# Shaping a nanobody against Sutterellaceae GrpE

The surface this nanobody covers on GrpE, a nucleotide exchange factor from Sutterellaceae, runs from a helix across a set of strands to a group of glutamates. At the start, CDR1 reaches the helix and strands, CDR2 faces the glutamates, and CDR3 rests on a largely nonpolar patch.

Target sequence: MPSEQQLTKAIINMAVEAWHFKEAFEQMIAKAKPEDQVRYRNQLKWSLQRTKEALATAGLHVADIPEGMPFNPSLKITAVNMDEFEPGDDIVIEQVLEPTILTADNRIAHIGSATLATAAEFNATSEPA

Starting nanobody: QVQLQESGGGLVQAGGSLRLSCTYSGQIFLVYAFGWFRQAPGKERETVATITLKTGRTQYADAVKGRFTISRDNAKDTVYLEMNSLKPEDTAVYYCASLRYISGELQVLNWGQGTQVTVSS

A model of the two together, with the target as the first chain:
Amino acid sequence: MPSEQQLTKAIINMAVEAWHFKEAFEQMIAKAKPEDQVRYRNQLKWSLQRTKEALATAGLHVADIPEGMPFNPSLKITAVNMDEFEPGDDIVIEQVLEPTILTADNRIAHIGSATLATAAEFNATSEPA
Amino acid sequence: QVQLQESGGGLVQAGGSLRLSCTYSGQIFLVYAFGWFRQAPGKERETVATITLKTGRTQYADAVKGRFTISRDNAKDTVYLEMNSLKPEDTAVYYCASLRYISGELQVLNWGQGTQVTVSS
């Protein structure tokens, strides 16, 4: 019989994989014919809502760390390229590579990762999500 | 998969300039960055420069910093490497590559076939 800890890890892993699928599916939607994009986005939205509800039942949720958010070291996410920046740089979250999963009381259940960019770089060349 | 095709290699005298092009096609939605790499005979392949897709953020090897410029033209699906002040030690086969993060590390997803650059004295 799997332990409660093993079951929680499995739920977290499933949530992380669902997040990766969401990211891939959004990119596929952007390449679909315009008449199909609204339908596919609605299907994705429904699936994400069901996933969010399932995580909440397990006392878990995905941390809200959007792209473009100002970065500071207290954010609950690992920055993989922090050493590329100088003190005083105006740094933002460029891309979330893996989400952070939090407990209901906002403790880290799974630490995610992200890349950073300067605010100038992000605002000058970023594509809308 | 991403298909990559390099062009623009050739023979150039020291101090000269050359521009490499890499045309990409296919499914780029998993690609975080494009890069130029080079391999001299008997040496390991090394990173020359990278450019990210989302913000155009660039990184350069110390040996080429200030002399080489990586850039991208989204309309032409092309990544460039402008090489100035060329030295004989820049002689190598230059490869274009697509890159993605895997487990927090930036790794090559696909390689191009390479283009020869030869810098003579």

Every structure and outcome here comes from computational prediction, with nothing measured in an assay. Residues are numbered sequentially along each chain, without an antibody numbering scheme. Each step makes substitutions in the binder and is compared with the incumbent, the best design so far.

## CDR3 and the edge of CDR2

Introduced into the starting design, Tyr101His produces a predicted loss in binding. The tyrosine lies against target Val80, Leu97 and Thr115. Histidine no longer reaches Thr115, and binder Tyr32 loses its packing against target Glu94. A smaller, more polar ring probably covers this patch less well, and Tyr101 stays.

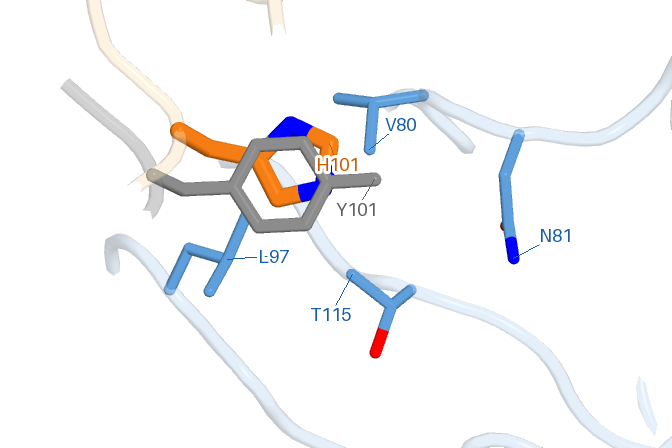
Tyr101His near Val80, Leu97 and Thr115, with the old side chain in gray, the new one in orange and target residues in blue. Throughout, dashed lines are the polar contacts of just the one model drawn; a bond that most other predictions lack is treated as absent in the text.

In the Gln59Asn + Gly104Asn variant, the modelled interaction is strengthened. The old residues only graze the target. Asn59 now hydrogen-bonds to target Glu84, while Asn104 sits against Val80 and hydrogen-bonds to Ser113. Binder Thr52 also gains a hydrogen bond to target Glu94. Either amide could be responsible, and both enter the incumbent.

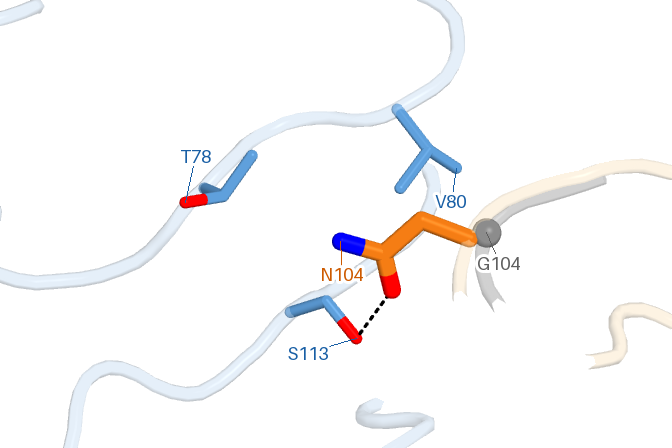
Gly104Asn beside target Thr78, Val80 and Ser113.

## CDR1 and CDR2, from the helix to the glutamates

Given Val31Ile, the model expects essentially unaltered binding. Neither residue makes lasting contact with the target, so the extra methyl group seems to have nothing to bury against. Val31 is kept.

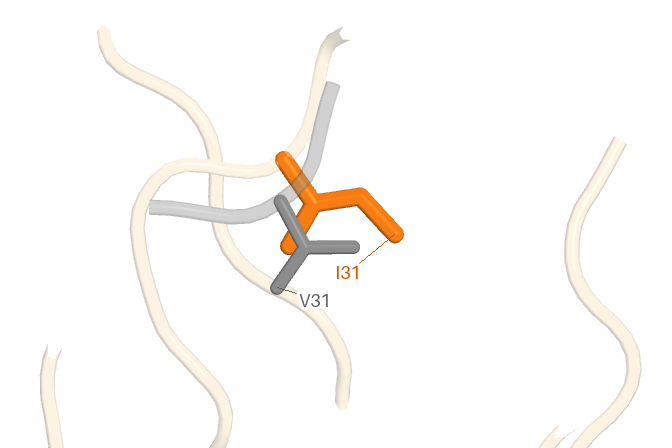
Val31Ile, with no target residue close enough to draw.

Phe29Tyr + Arg57Phe weakens predicted binding, and the pose shifts. Tyr29 trades contact with target Gln27 for His20 and a hydrogen bond to Glu17. Phe57 touches target Glu94 and Glu121 but cannot reproduce arginine's salt bridges to Glu84 and Glu121. Losing a polar partner for those acids is a plausible cost, though it is not isolated here. The incumbent stands.

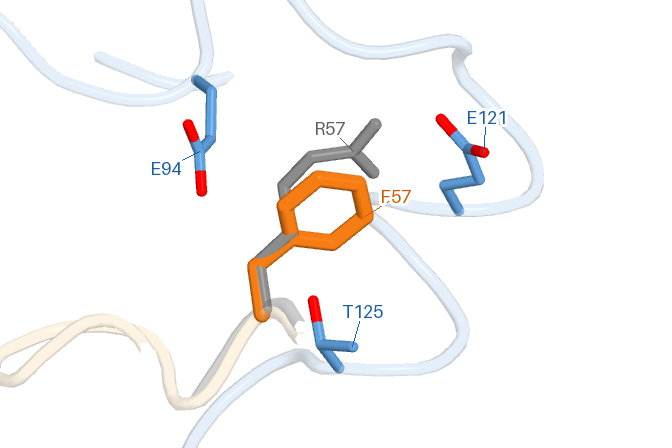
Arg57Phe near target Glu94, Glu121 and Thr125, with the old binder laid onto the new pose.

Introduced into the incumbent, Arg57Lys + Tyr101Glu produces a large loss in predicted binding. The model cannot place this variant reliably, so there are no new contacts to read. Lysine keeps the charge but has less hydrogen-bonding scope than arginine, and glutamate would bring a charge to target Val80 and Leu97. Either might hurt, and both are dropped.

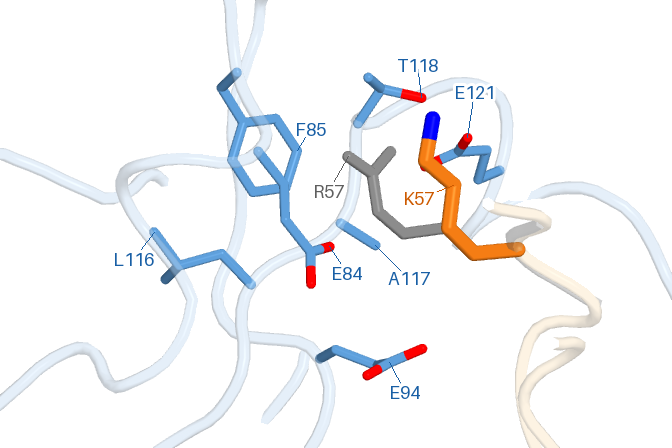
Arg57Lys among target Glu84, Phe85 and Glu121, with the variant laid onto the earlier pose.

In the Tyr32Ser + Lys54Tyr variant, the computed interaction is greatly weakened, again without a dependable pose. The pair removes the tyrosine that hydrogen-bonds to target Glu94 and leans on Thr115, along with the lysine that forms a salt bridge with Glu67. Serine is probably too short to stand in, and tyrosine offers no positive charge. Neither is retained.

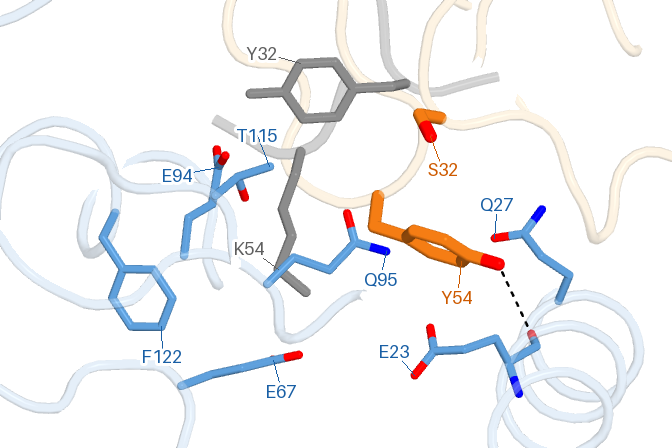
Tyr32Ser + Lys54Tyr near target Glu67, Glu94 and Thr115.

Given Lys54Asp + Thr55Lys, the model expects diminished binding. In a shifted pose, Lys55 takes over the salt bridge to target Glu67 but lacks threonine's hydrogen bond to Glu94. Asp54 ends up near target Glu23 and Glu67, where like charges should repel. Moving the lysine along apparently does not make up for these costs, so the incumbent holds.

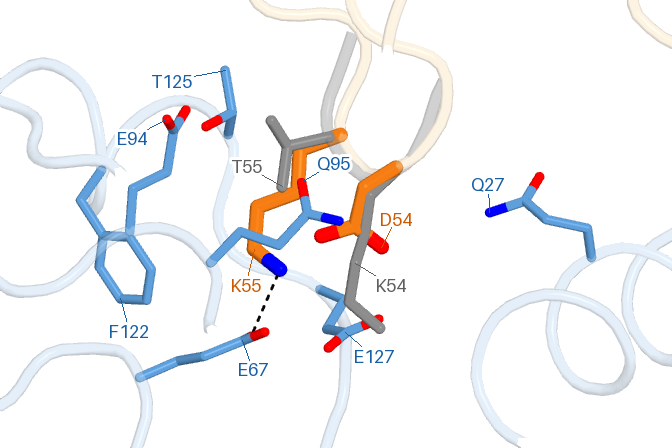
Lys54Asp + Thr55Lys near target Glu67, Glu94 and Phe122, with the old binder laid onto the new pose.

## The Glu84, Glu94 and Glu121 cluster

Thr52Arg + Arg57Tyr sharply weakens predicted binding. Arg52 turns a hydrogen bond with target Glu94 into a salt bridge, but Tyr57 keeps only a packing contact with Glu121. The pose moves, and binder Tyr32 and Lys54 stop nestling against Glu94. The new ion pair seems to come at the expense of the surrounding fit, and the variant is discarded.

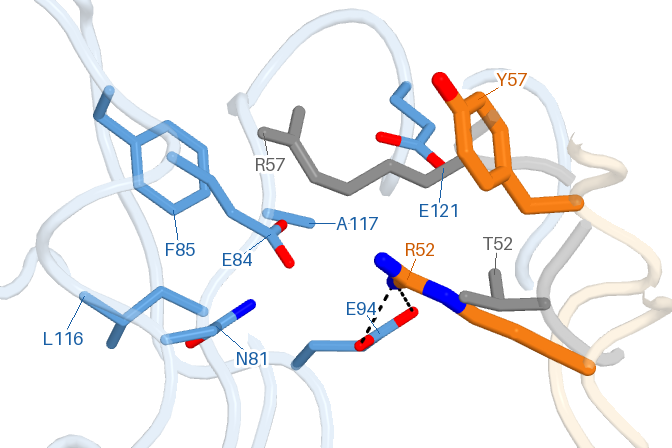
Thr52Arg + Arg57Tyr among target Glu84, Glu94 and Glu121.

Introduced into the incumbent, Thr52Ser produces a gain in predicted binding and is carried forward. Both residues hydrogen-bond to target Glu94, so the contacts do not explain the gain. Removing a methyl group may simply ease a tight spot while keeping the hydroxyl.

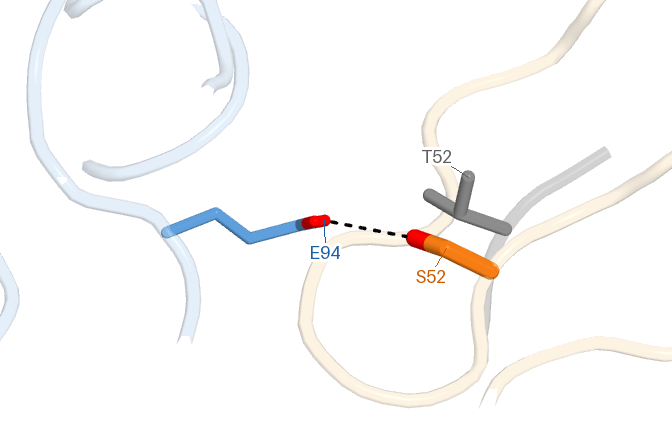
Thr52Ser beside target Glu94.

In the Leu30Pro + Arg57His variant, the modelled interaction is strengthened. Leu30 has no persistent contact, whereas Pro30 rests on target Ala24. Nearby, binder Phe29 settles against target Gln27 and Met28, and the Val31 backbone hydrogen-bonds to Gln27, perhaps because proline stiffens CDR1 in a useful shape.

His57 replaces the salt bridges to target Glu84 and Glu121 with hydrogen bonds and keeps contact with Phe85 and Ala117, although binder Asn59 loses its hydrogen bond to Glu84. The credit cannot be divided, and both substitutions join the incumbent.

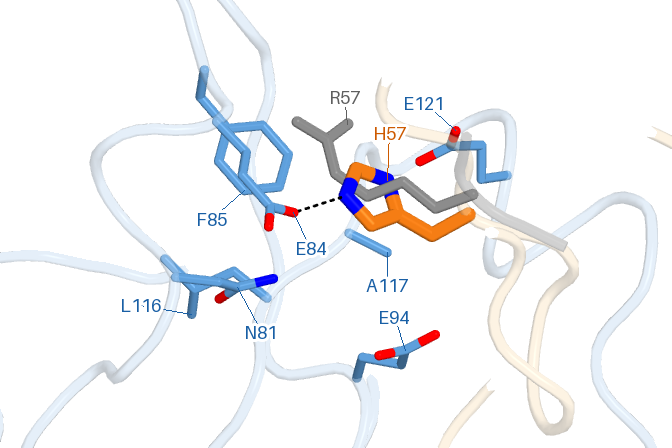
Arg57His among target Glu84, Phe85, Ala117 and Glu121.

## The helix face and the neighbouring contacts

Given Phe29Trp + Leu53Pro, the model expects greatly diminished binding. Trp29 still meets target Ala24 and Gln27 but misses Met28, and Pro53 gives up leucine's faint touch on Gln27. Binder Val31 and Tyr32 lose their hydrogen bonds to target Gln27 and Glu94, respectively. The larger ring may unseat CDR1, or proline may distort CDR2. Neither is kept.

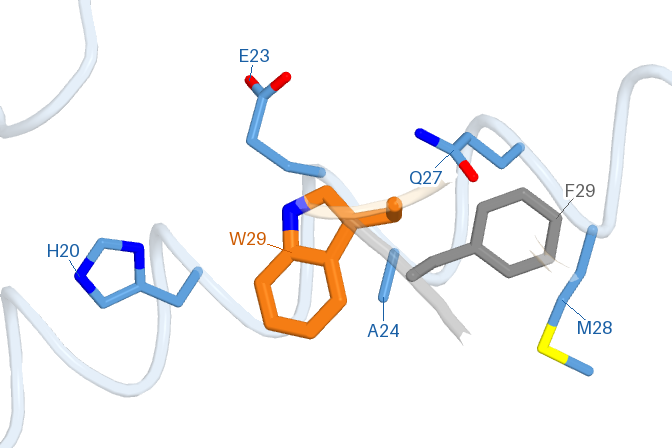
Phe29Trp against target Ala24, Gln27 and Met28.

Val31Thr + His57Arg weakens predicted binding. Arginine restores the salt bridges to target Glu84 and Glu121, but Thr31 lacks the backbone hydrogen bond to Gln27. Binder Phe29 slides from Gln27 and Met28 toward His20 and Glu23, and Pro30 leaves Ala24. Regaining the salt bridges does not appear to offset a displaced CDR1, so the incumbent stays.

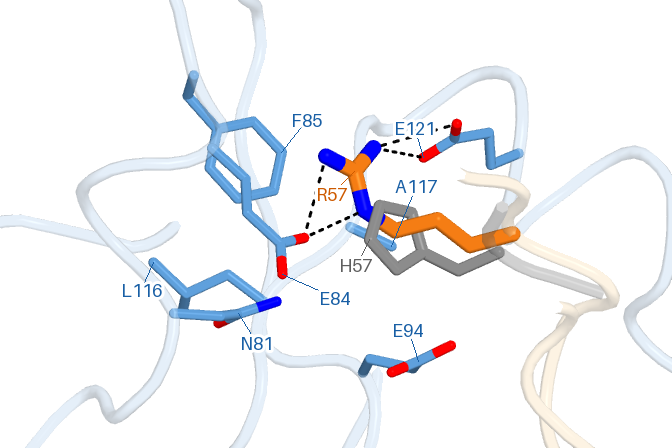
His57Arg among target Glu84, Phe85 and Glu121.

Introduced into the incumbent, Tyr32Phe + Asn104Ala produces a large predicted loss in binding. Without its hydroxyl, the ring at 32 keeps target Thr115 but loses Glu94. Ala104 has no hydrogen bond to Ser113 and only brushes Val80. The backbone of binder Thr58 also lets go of target Glu121. Both substitutions remove polar groups that engage the target, so either could matter, and the pair is set aside.

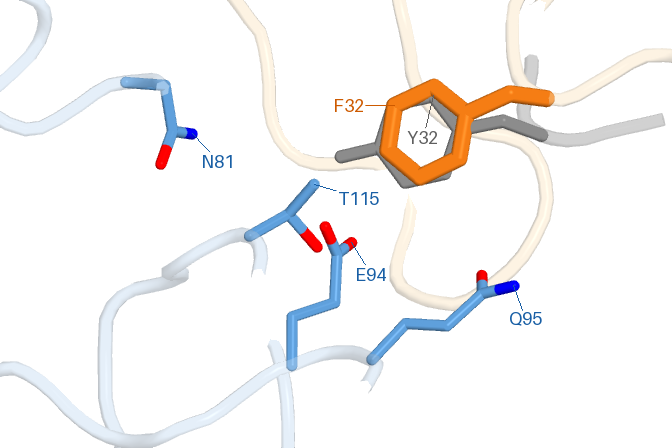
Tyr32Phe near target Glu94, Gln95 and Thr115.

In the Val31Arg + Leu53Met variant, the computed interaction is much weakened, and no trustworthy pose emerges. In the incumbent, both positions adjoin target Gln27, Val31 through its backbone and Leu53 only lightly. A long, charged arginine might disrupt that arrangement, but there are no new contacts to confirm it. The incumbent is unchanged.

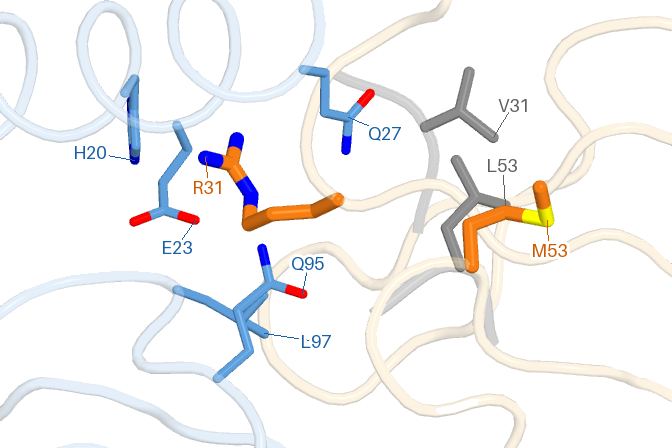
Val31Arg + Leu53Met near target Glu23, Gln27 and Gln95, with the variant laid onto the earlier pose.

Given Ser52Arg, the model expects strongly diminished binding. In place of serine's hydrogen bond, arginine forms salt bridges with target Glu84 and Glu94. However, binder His57 loses its hydrogen bond to Glu84 and its contact with Phe85, and Tyr32 loses packing against Glu94. This single substitution suggests that a large residue at 52 crowds its neighbours, even with a complementary charge. Ser52 stays.

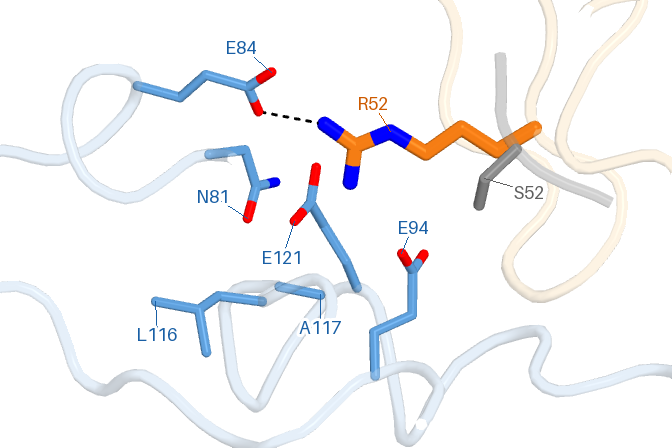
Ser52Arg among target Asn81, Glu84, Glu94 and Glu121.

Phe29Tyr + Asn104Gln has little or no effect on predicted binding. Tyr29 keeps target Ala24 and Gln27 but not Met28, while Gln104 touches Val80 and Ser113 without the hydrogen bond. Both seem tolerable here, unless their effects cancel, and the incumbent is retained.

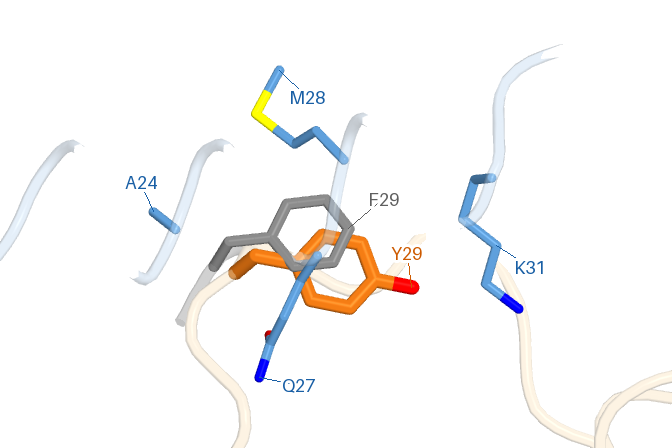
Phe29Tyr near target Ala24, Gln27, Met28 and Lys31.

## The whole interface

The best design carries Leu30Pro + Thr52Ser + Arg57His + Gln59Asn + Gly104Asn. It is predicted to bind far better than the start, with a confidently modelled interface.

Final nanobody: QVQLQESGGGLVQAGGSLRLSCTYSGQIFPVYAFGWFRQAPGKERETVATISLKTGHTNYADAVKGRFTISRDNAKDTVYLEMNSLKPEDTAVYYCASLRYISNELQVLNWGQGTQVTVSS

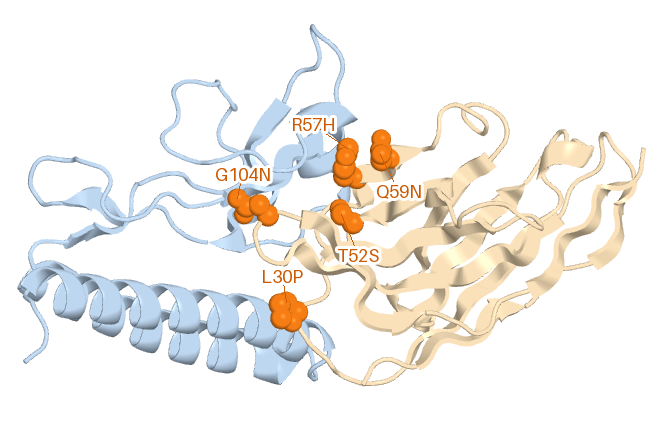
The final complex, with the target in pale blue, the binder in pale orange and the side chains that differ from the start as orange spheres.

At target Glu94, the predictions favor hydroxyl groups from binder Tyr32, Ser52 and Thr55, with a small side chain at 52. Beside them, they favor a positive Lys54 for target Glu67, and a residue at 57 that can engage Glu84 and Glu121 while lying against Phe85. Histidine does this in the best design, with Asn59 alongside Glu84.

On the target helix, the favored arrangement is Phe29 and Pro30 against Ala24, with the Val31 backbone bonded to Gln27. The framework's Asp77 adds a salt bridge to target Lys31. At the patch around target Val80 and Leu97, the predictions favor a large aromatic at 101 and an amide at 104 that reaches Ser113.

The clearest things to avoid are arginine at 52 and histidine at 101, each tested alone. Evidence from paired substitutions also argues against acids at 54 or 101, phenylalanine or tyrosine at 57, and replacing Tyr32. Acidic as this surface is, the predictions favor well-fitted polar groups over simply adding positive charge.